# Fitting a nanobody to a Chitinophagaceae dihydrofolate reductase

A phenylalanine in the N-terminal loop of the target lies at the heart of this site, surrounded by hydrophobic side chains of the starting nanobody. The target is dihydrofolate reductase from Chitinophagaceae, and the nanobody spans that loop and the helices beside it. Every structure and every change in binding described here comes from computation, and none has been measured.

Target sequence: MNQDAAHLFPFRISAIVAATRGNVIGKDNVMPWHLPADLKYFKQTTWGKPLIMGRKTFESMGGKALPGRPHIVITRQMQWSAPDVEVVHNLSDAFRAAAKYQTSEVFVTGGADIFQQAWAYLQRIYLTRIHADIEGNRYFPHIDPHEWQLIREQYHEADEKNPYAMSFQVWERKR

Starting nanobody: EVQLVESGGGLVQAGGSLRLSCVASGINISNSLLAWYRQPPGNERDWVATILDDLELYADSVKGRFTVSRDNAKNTLYLQMNSLEPEDTATYYCWDNNGKIWGQGTLVTVSS

Co-folded model of the target and the binder:
Amino acid sequence: MNQDAAHLFPFRISAIVAATRGNVIGKDNVMPWHLPADLKYFKQTTWGKPLIMGRKTFESMGGKALPGRPHIVITRQMQWSAPDVEVVHNLSDAFRAAAKYQTSEVFVTGGADIFQQAWAYLQRIYLTRIHADIEGNRYFPHIDPHEWQLIREQYHEADEKNPYAMSFQVWERKR
Amino acid sequence: EVQLVESGGGLVQAGGSLRLSCVASGINISNSLLAWYRQPPGNERDWVATILDDLELYADSVKGRFTVSRDNAKNTLYLQMNSLEPEDTATYYCWDNNGKIWGQGTLVTVSS
């Protein structure tokens, strides 16, 4: 009976992220890899659902909103804008903006600071585990298996276009 | 000791109003995500409302009738319930997401 509250919002808040064996998600505002299979997985998984991210993450992904899903970008820069982006200035306002889409799921896509701020509200993590050791200075938080349960995993071999093998994992917060 | 205590429940006629309180002790709620849930007799606990900073979100069944708020100085979460209907009959619980803690509940009964 004393289970944690699982439903905090009218939508599930999920993270979607690619991280190395060492939990590296970036270096100097760029992703130091190119993995088209992960990009395809990202686009398919997030189709039709709002994305929440920091400005630096938006710019590191090419500075252009992807078709087929709303982009909500958090920045402290009051004059910053980009085409087809809703700009907000804190995480609470990002959730307010996402709520107007009447969606079942909202994706937090980074960066490290935004993942840390949202951590307590995440119910699911779509993690692409890159099976490589790559240097970086931006990290994804540790996924504690006492708090999170792996519910799905699919291995993808390295190939001509994807220099590293990866696993597409889905983690759910226990209870 | 960390504790949440709900109060303000009772018997009310349909169309009436109640204000529930949830007083926190041993934990500071100022920057926490706080929520109200309700458990109708014989049913599961359902989400009612969430407050985070100045963000207020509501279940469709209560939108426009219920208002969540907090008073950080009193370390207290509130639920103002207006235009009550018999279907609102439930035990109401508060939840503090930082502390991962429930209150003990307060019963609201709405009669015709």

Residues are numbered sequentially along each chain, without an antibody numbering scheme. At the start, binder framework residues Y37, W47 and W102 lie along the target loop from Q3 to P10, helped by CDR1 and CDR3. CDR2 reaches across to the target helix bearing S92, F95 and R96. Each candidate is made from the running best and compared with it.

## 1. L52M/L57F

Both mutations fall in CDR2, where binder L52 rests against target F95 and Y121, and binder L57 covers target F9 and P10. The predicted effect is strongly negative, and the starting design remains the running best.

M52 adds target F9 and S92 to its neighbors, while F57 meets the same residues as the leucine did. Nearby, binder D54 loses its salt bridge to target R96. Two bulkier or longer side chains may sit awkwardly in this version of the loop, but the contacts do not explain so large a loss.

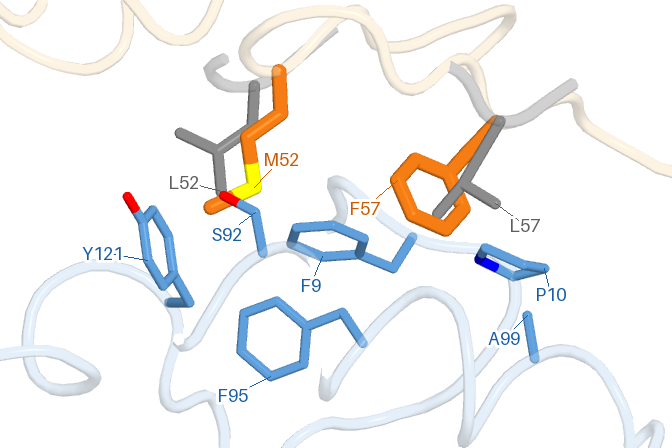
L52M/L57F beside target F9, P10, F95 and Y121, with old side chains in gray, new ones in orange and target residues in blue. Throughout, dashed lines are the polar contacts of just the one model drawn; the text follows the consensus of the predictions, so the two can differ.

## 2. L33Y/T50D/D54S

Binder L33, in CDR1, touches target L8, F9 and Y121. In CDR2, T50 hydrogen-bonds to the backbone of target L8, and D54 pairs with target R96 while lying close to the like-charged D93. This combination is computed to be highly unfavorable and is dropped.

No reliable bound arrangement emerges. Tyrosine may crowd the hydrophobic patch, or D50 may bury a charge against the target loop, but the effects cannot be separated.

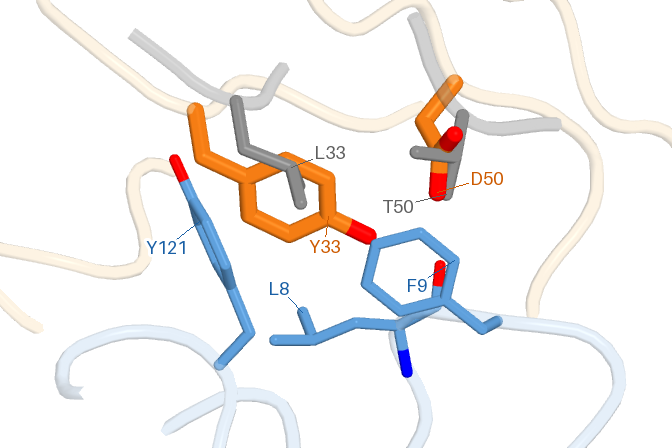
L33Y/T50D overlaid on the earlier pose, near target L8, F9 and Y121.

## 3. L33W/D53H/D54W

Aromatic rings replace three binder residues: L33, which meets target L8, F9 and Y121; D53, which hydrogen-bonds to target S92; and D54, the partner of target R96. The candidate is expected to be a much weaker binder and is set aside.

Its placement on the target is uncertain. The rings plausibly need more room than these positions offer, and they remove two polar side-chain contacts at once.

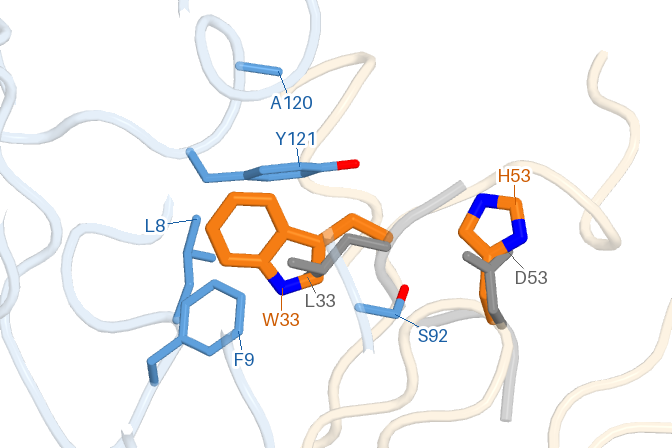
L33W/D53H overlaid on the earlier pose, near target L8, F9, S92 and Y121.

## 4. L52I/D53T/L55I

In CDR2, L52 lies against target F95 and Y121, D53 bonds to target S92, and L55 leans on target F95 and R96. The mutations are predicted to destabilize the complex severely, so none is kept.

The prediction does not settle on a pose. All three new residues branch at the beta carbon, which restricts the backbone, so together they may distort the loop even though leucine and isoleucine are the same size.

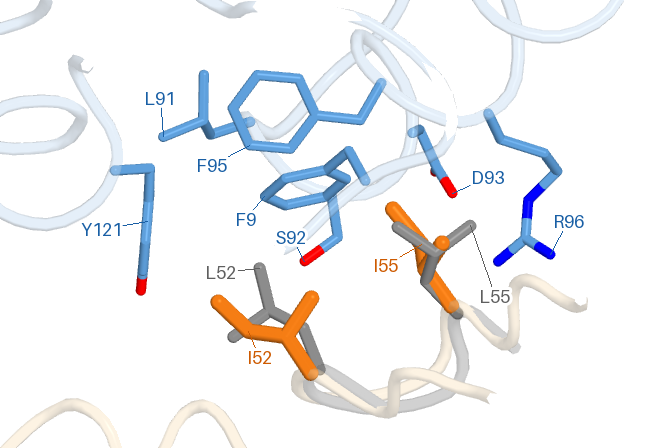
L52I/L55I superimposed on the earlier pose, with target S92, F95, R96 and Y121.

## 5. L33Y/N97L

Binder L33 sits among target L8, F9 and Y121. N97, in CDR3, also touches target L8 and hydrogen-bonds to the backbone of A120. The pair has a large negative predicted effect, and the starting design stays.

There is no dependable structure to inspect. Leucine cannot make the side-chain hydrogen bond of asparagine. A large ring at binder position 33 again accompanies a loss, which suggests limited room, although it has not been tested alone.

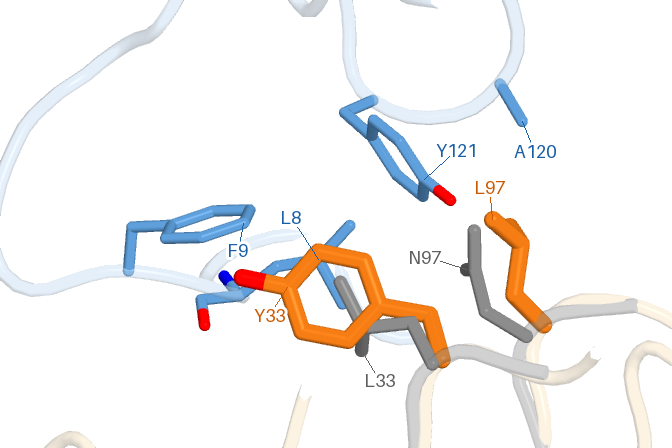
L33Y/N97L placed on the earlier pose, beside target L8, F9, A120 and Y121.

## 6. L33V/D54H/L57M

This candidate changes binder L33, next to target L8, F9 and Y121; binder D54, paired with target R96; and binder L57, over target F9 and P10. It is computed to be unfavorable and is not carried forward.

V33 keeps target L8 and Y121 but loses F9, while M57 extends to target F11. H54 has a backbone hydrogen bond to target R96 in place of the salt bridge. With contacts both gained and lost, no single cause stands out.

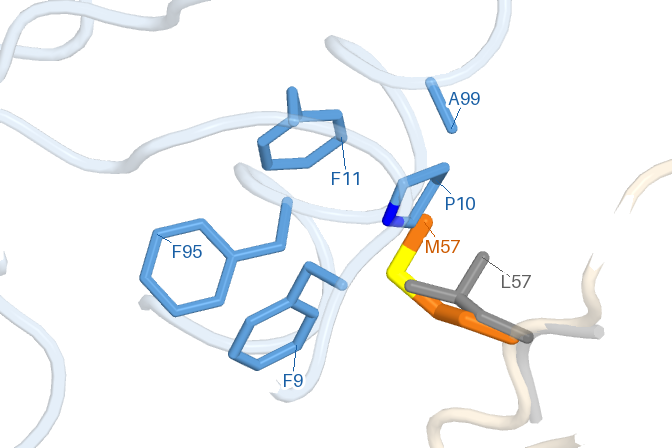
L57M with target F9, P10, F11, F95 and A99.

## 7. S32A/L52M/L55V

Binder S32, in CDR1, has no lasting contact with the target. Binder L52 and L55 share target F95, and reach Y121 and R96 respectively. A far weaker binder is expected, leaving the running best unchanged.

The bound geometry is too uncertain to assign contacts. As in candidate 4, binder position 55 receives a beta-branched residue, which may suit the loop poorly, though the other mutations could contribute.

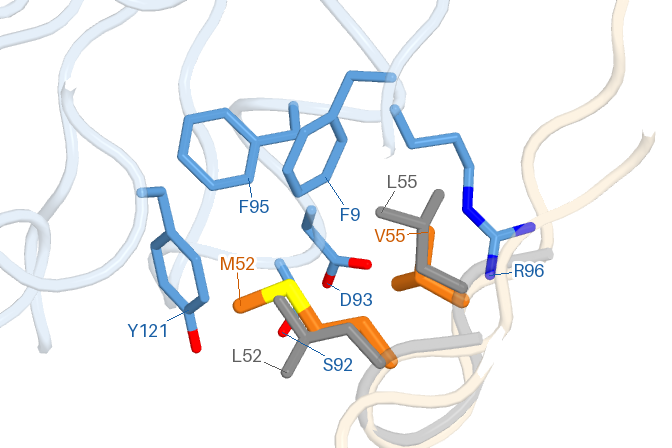
L52M/L55V near target F9, S92, F95, R96 and Y121.

## 8. L33V/L52M

Binder L33 and L52 both touch target Y121. The former also meets target L8 and F9, and the latter target F95. Together the mutations are predicted to stabilize the complex, and this candidate becomes the running best.

V33 gives up target F9, while M52 spreads across target F9, L91, S92, F95 and Y121. Binder T50 and D53 also settle against target L8 and S92 respectively. The shorter valine may leave space for flexible methionine to fill the hydrophobic surface between loop and helices. That would fit the losses in candidates 1 and 7, where M52 comes with L33, but neither mutation is isolated.

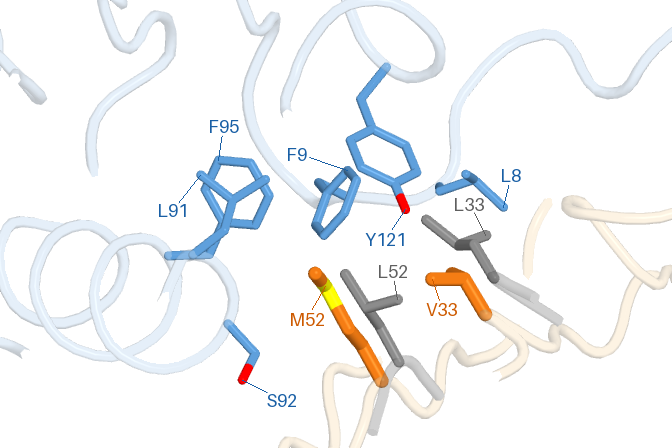
L33V/L52M among target L8, F9, L91, S92, F95 and Y121.

## 9. D53S/N97G

In the running best, binder D53 lies against target S92 and hydrogen-bonds to it, and binder N97 touches target L8. The predicted effect is sharply negative, and both mutations are discarded.

No trustworthy pose is found. Glycine removes the side chain next to target L8 and may loosen CDR3, although a cost from the serine cannot be excluded.

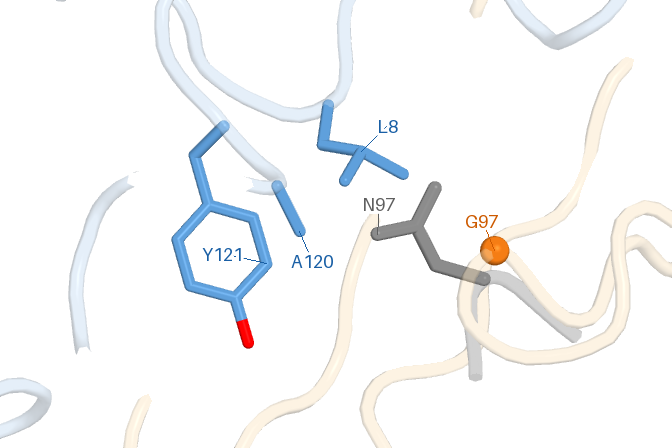
N97G overlaid on the earlier pose, near target L8, A120 and Y121.

## 10. D53G/D54E/L55A

These consecutive CDR2 residues face the target helix. D53 bonds to target S92, D54 forms its salt bridge with target R96 near D93, and L55 rests on target R96. The set is computed to be favorable, and all three mutations join the running best.

G53 only grazes target S92, but A55 fits against both S92 and R96, and binder M52 gains a backbone hydrogen bond to S92. E54 makes a backbone hydrogen bond to target R96, with neither the salt bridge nor the close approach to D93. Binder V33 loses target L8. Smaller side chains and less charge repulsion may let CDR2 sit more comfortably on the helix, with the credit belonging to the set as a whole.

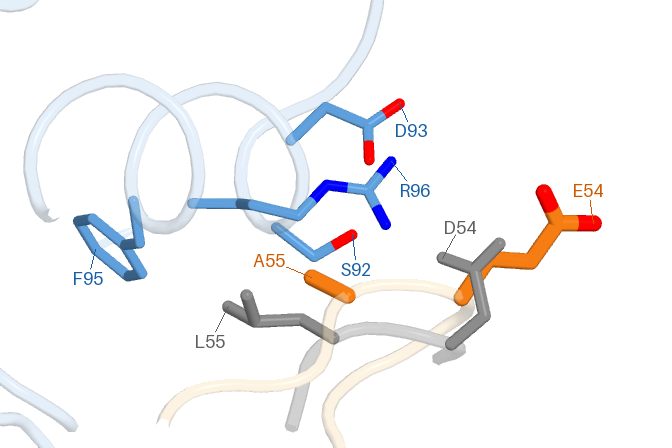
D54E/L55A facing target S92, D93, F95 and R96.

## 11. L57F

Binder L57 still covers target F9 and P10. With phenylalanine there, the candidate is expected to be a stronger binder and takes over as the running best.

F57 keeps both loop contacts and adds target F95, R96 and A99, although binder M52 loses its backbone hydrogen bond to S92. The gain probably comes from one broad ring bridging loop and helix. In candidate 1 the same ring does not make these helix contacts, so its benefit seems to depend on the surrounding residues, perhaps the trimmed CDR2.

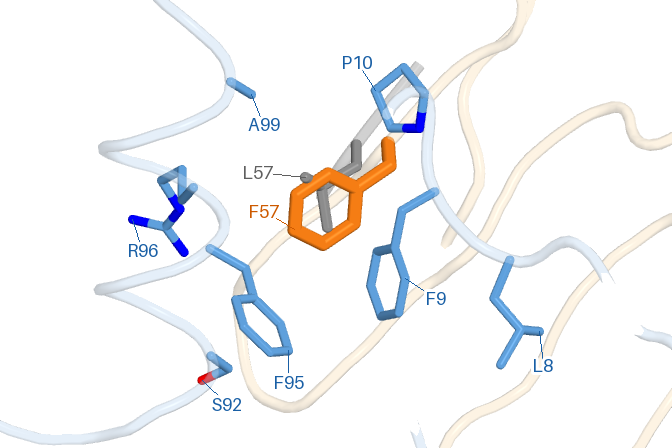
L57F with target F9, P10, F95, R96 and A99.

## 12. V33A/A55Q/Y58A

Binder V33 touches target Y121, binder A55 meets target S92 and R96, and binder Y58 just brushes target P10. These mutations are predicted to destabilize the complex and are not kept.

A33 reaches target L8 as well as Y121, and Q55 hydrogen-bonds to target R96, but the nanobody shifts position. Binder W47 stops resting on target H7 and L8, while binder Y37 trades target A5 for new contacts with A6 and H7. The disturbed framework contacts may outweigh the new hydrogen bonds.

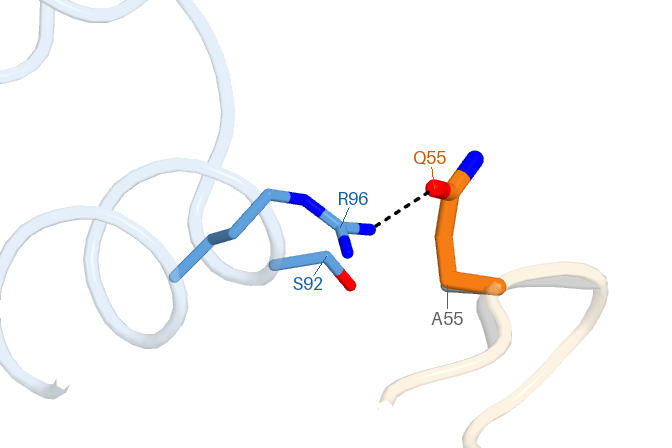
A55Q beside target S92 and R96, with the old binder superimposed on the new pose.

## 13. T50W/W95L

Binder T50 touches target L8 and bonds to its backbone, while binder W95, in CDR3, lies over target D4 and A5. The pair is computed to be very unfavorable, so the running best stands.

The nanobody cannot be placed with confidence. Tryptophan at position 50 replaces a small hydroxyl-bearing side chain with a bulky ring, and leucine at 95 offers less surface. Either could loosen the modelled hold on the target loop.

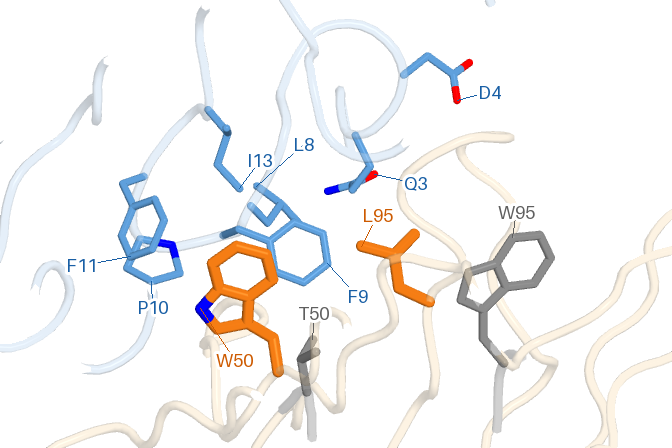
T50W/W95L near target Q3, D4, L8, F9 and P10.

## 14. A35M

Binder A35, at the end of CDR1, makes only glancing contact with target L8. Methionine here has a strongly negative predicted effect, and alanine is retained.

No clear pose results, but the loss belongs to this one mutation. The position lies in the sheet beside binder Y37, where a long side chain may take space that the target loop needs. Slight contact does not necessarily mean room to grow.

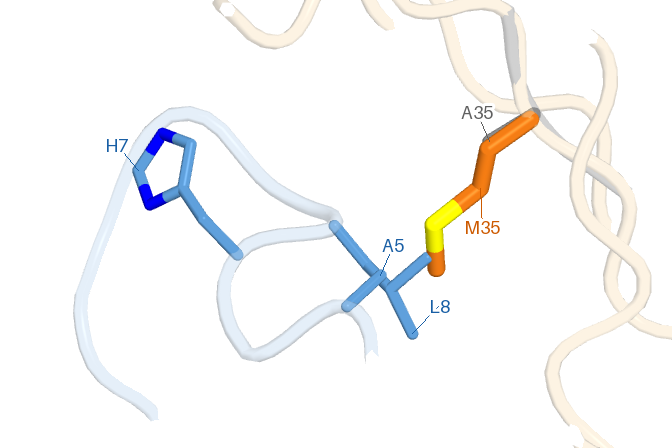
A35M placed on the earlier pose, beside target A5, H7 and L8.

## 15. A55E

Binder A55 sits against target S92 and R96. The glutamate variant is expected to be a much weaker binder and is dropped.

Its binding geometry is unresolved. Target R96 could offer a salt bridge, but target D93 is also close and binder E54 is adjacent. Charge repulsion, added bulk or both may be responsible.

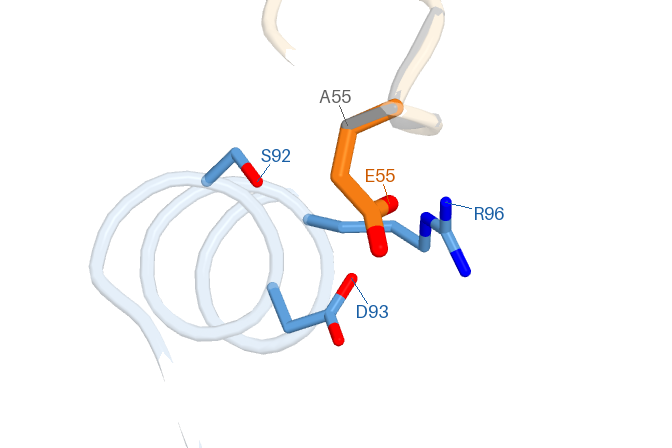
A55E overlaid on the earlier pose, with target S92, D93 and R96.

## 16. A55F

An uncharged ring now replaces the binder methyl group that touches target S92 and R96. It is predicted to destabilize the complex greatly, and A55 stays.

F55 keeps both neighbors and adds target D93, but binder M52 loses target L91. The ring may prop CDR2 away from the helix. Taken with the glutamate result, this suggests that size matters here regardless of charge.

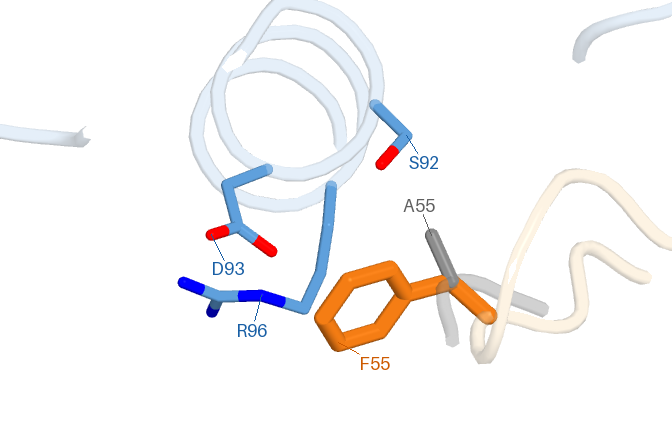
A55F against target S92, D93 and R96.

## 17. E54D

Binder E54 makes a backbone hydrogen bond to target R96, and this mutation restores the original aspartate. The predicted effect is essentially neutral, so the running best keeps E54.

D54 makes the same bond and does not recover the starting salt bridge. A backbone contact plausibly depends little on side-chain length, which suggests that the gain in candidate 10 owes more to D53G/L55A.

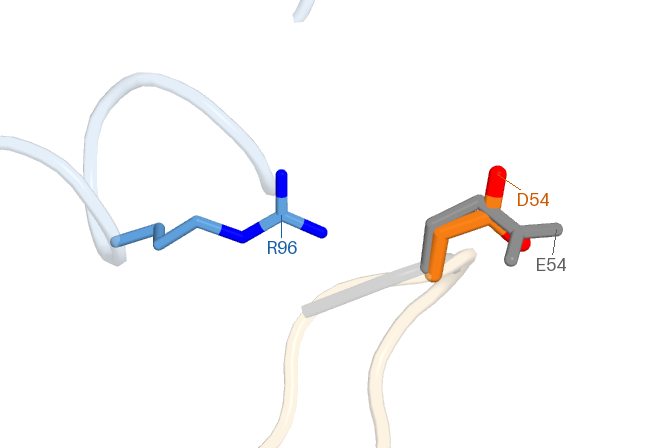
E54D beside target R96.

## The resulting design

The overall best is candidate 11, carrying L33V/L52M/D53G/D54E/L55A/L57F. It is expected to be a far stronger binder than the starting nanobody, and its interface is predicted with confidence.

Final nanobody: EVQLVESGGGLVQAGGSLRLSCVASGINISNSVLAWYRQPPGNERDWVATIMGEAEFYADSVKGRFTVSRDNAKNTLYLQMNSLEPEDTATYYCWDNNGKIWGQGTLVTVSS

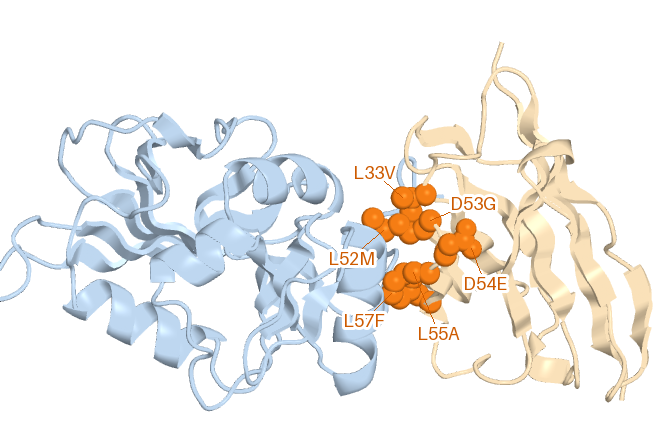
The whole final complex, with the target in pale blue, the binder in pale orange and side chains that differ from the start as orange spheres.

## What this target wants from a binder

The predictions favor a largely aromatic surface along the target's N-terminal loop. Binder Y37, W47, W95 and W102 provide it, and Y37, W47, T50 and W102 hydrogen-bond to the loop's backbone. Binder N97 touches target L8, and binder R45 meets target M1. All are inherited from the start, and none is tested alone.

Between the loop and the helices, the predictions favor hydrophobic side chains that reach both: a flexible methionine at binder position 52, against target F9, L91, F95 and Y121, and a phenylalanine at 57, spanning target F9 and P10 to F95, R96 and A99. Both are favored in the company of compact binder residues, with V33 beside the methionine and G53 and A55 in CDR2. Position 54 reaches target R96 through a backbone bond and accepts either acidic residue.

The clearest things to avoid, by prediction, are a long side chain at binder position 35 and a bulky or acidic one at 55. Evidence from combined mutations also weighs against large rings at 33, charge or bulk at 50, beta-branching at 55, and replacing W95 or N97.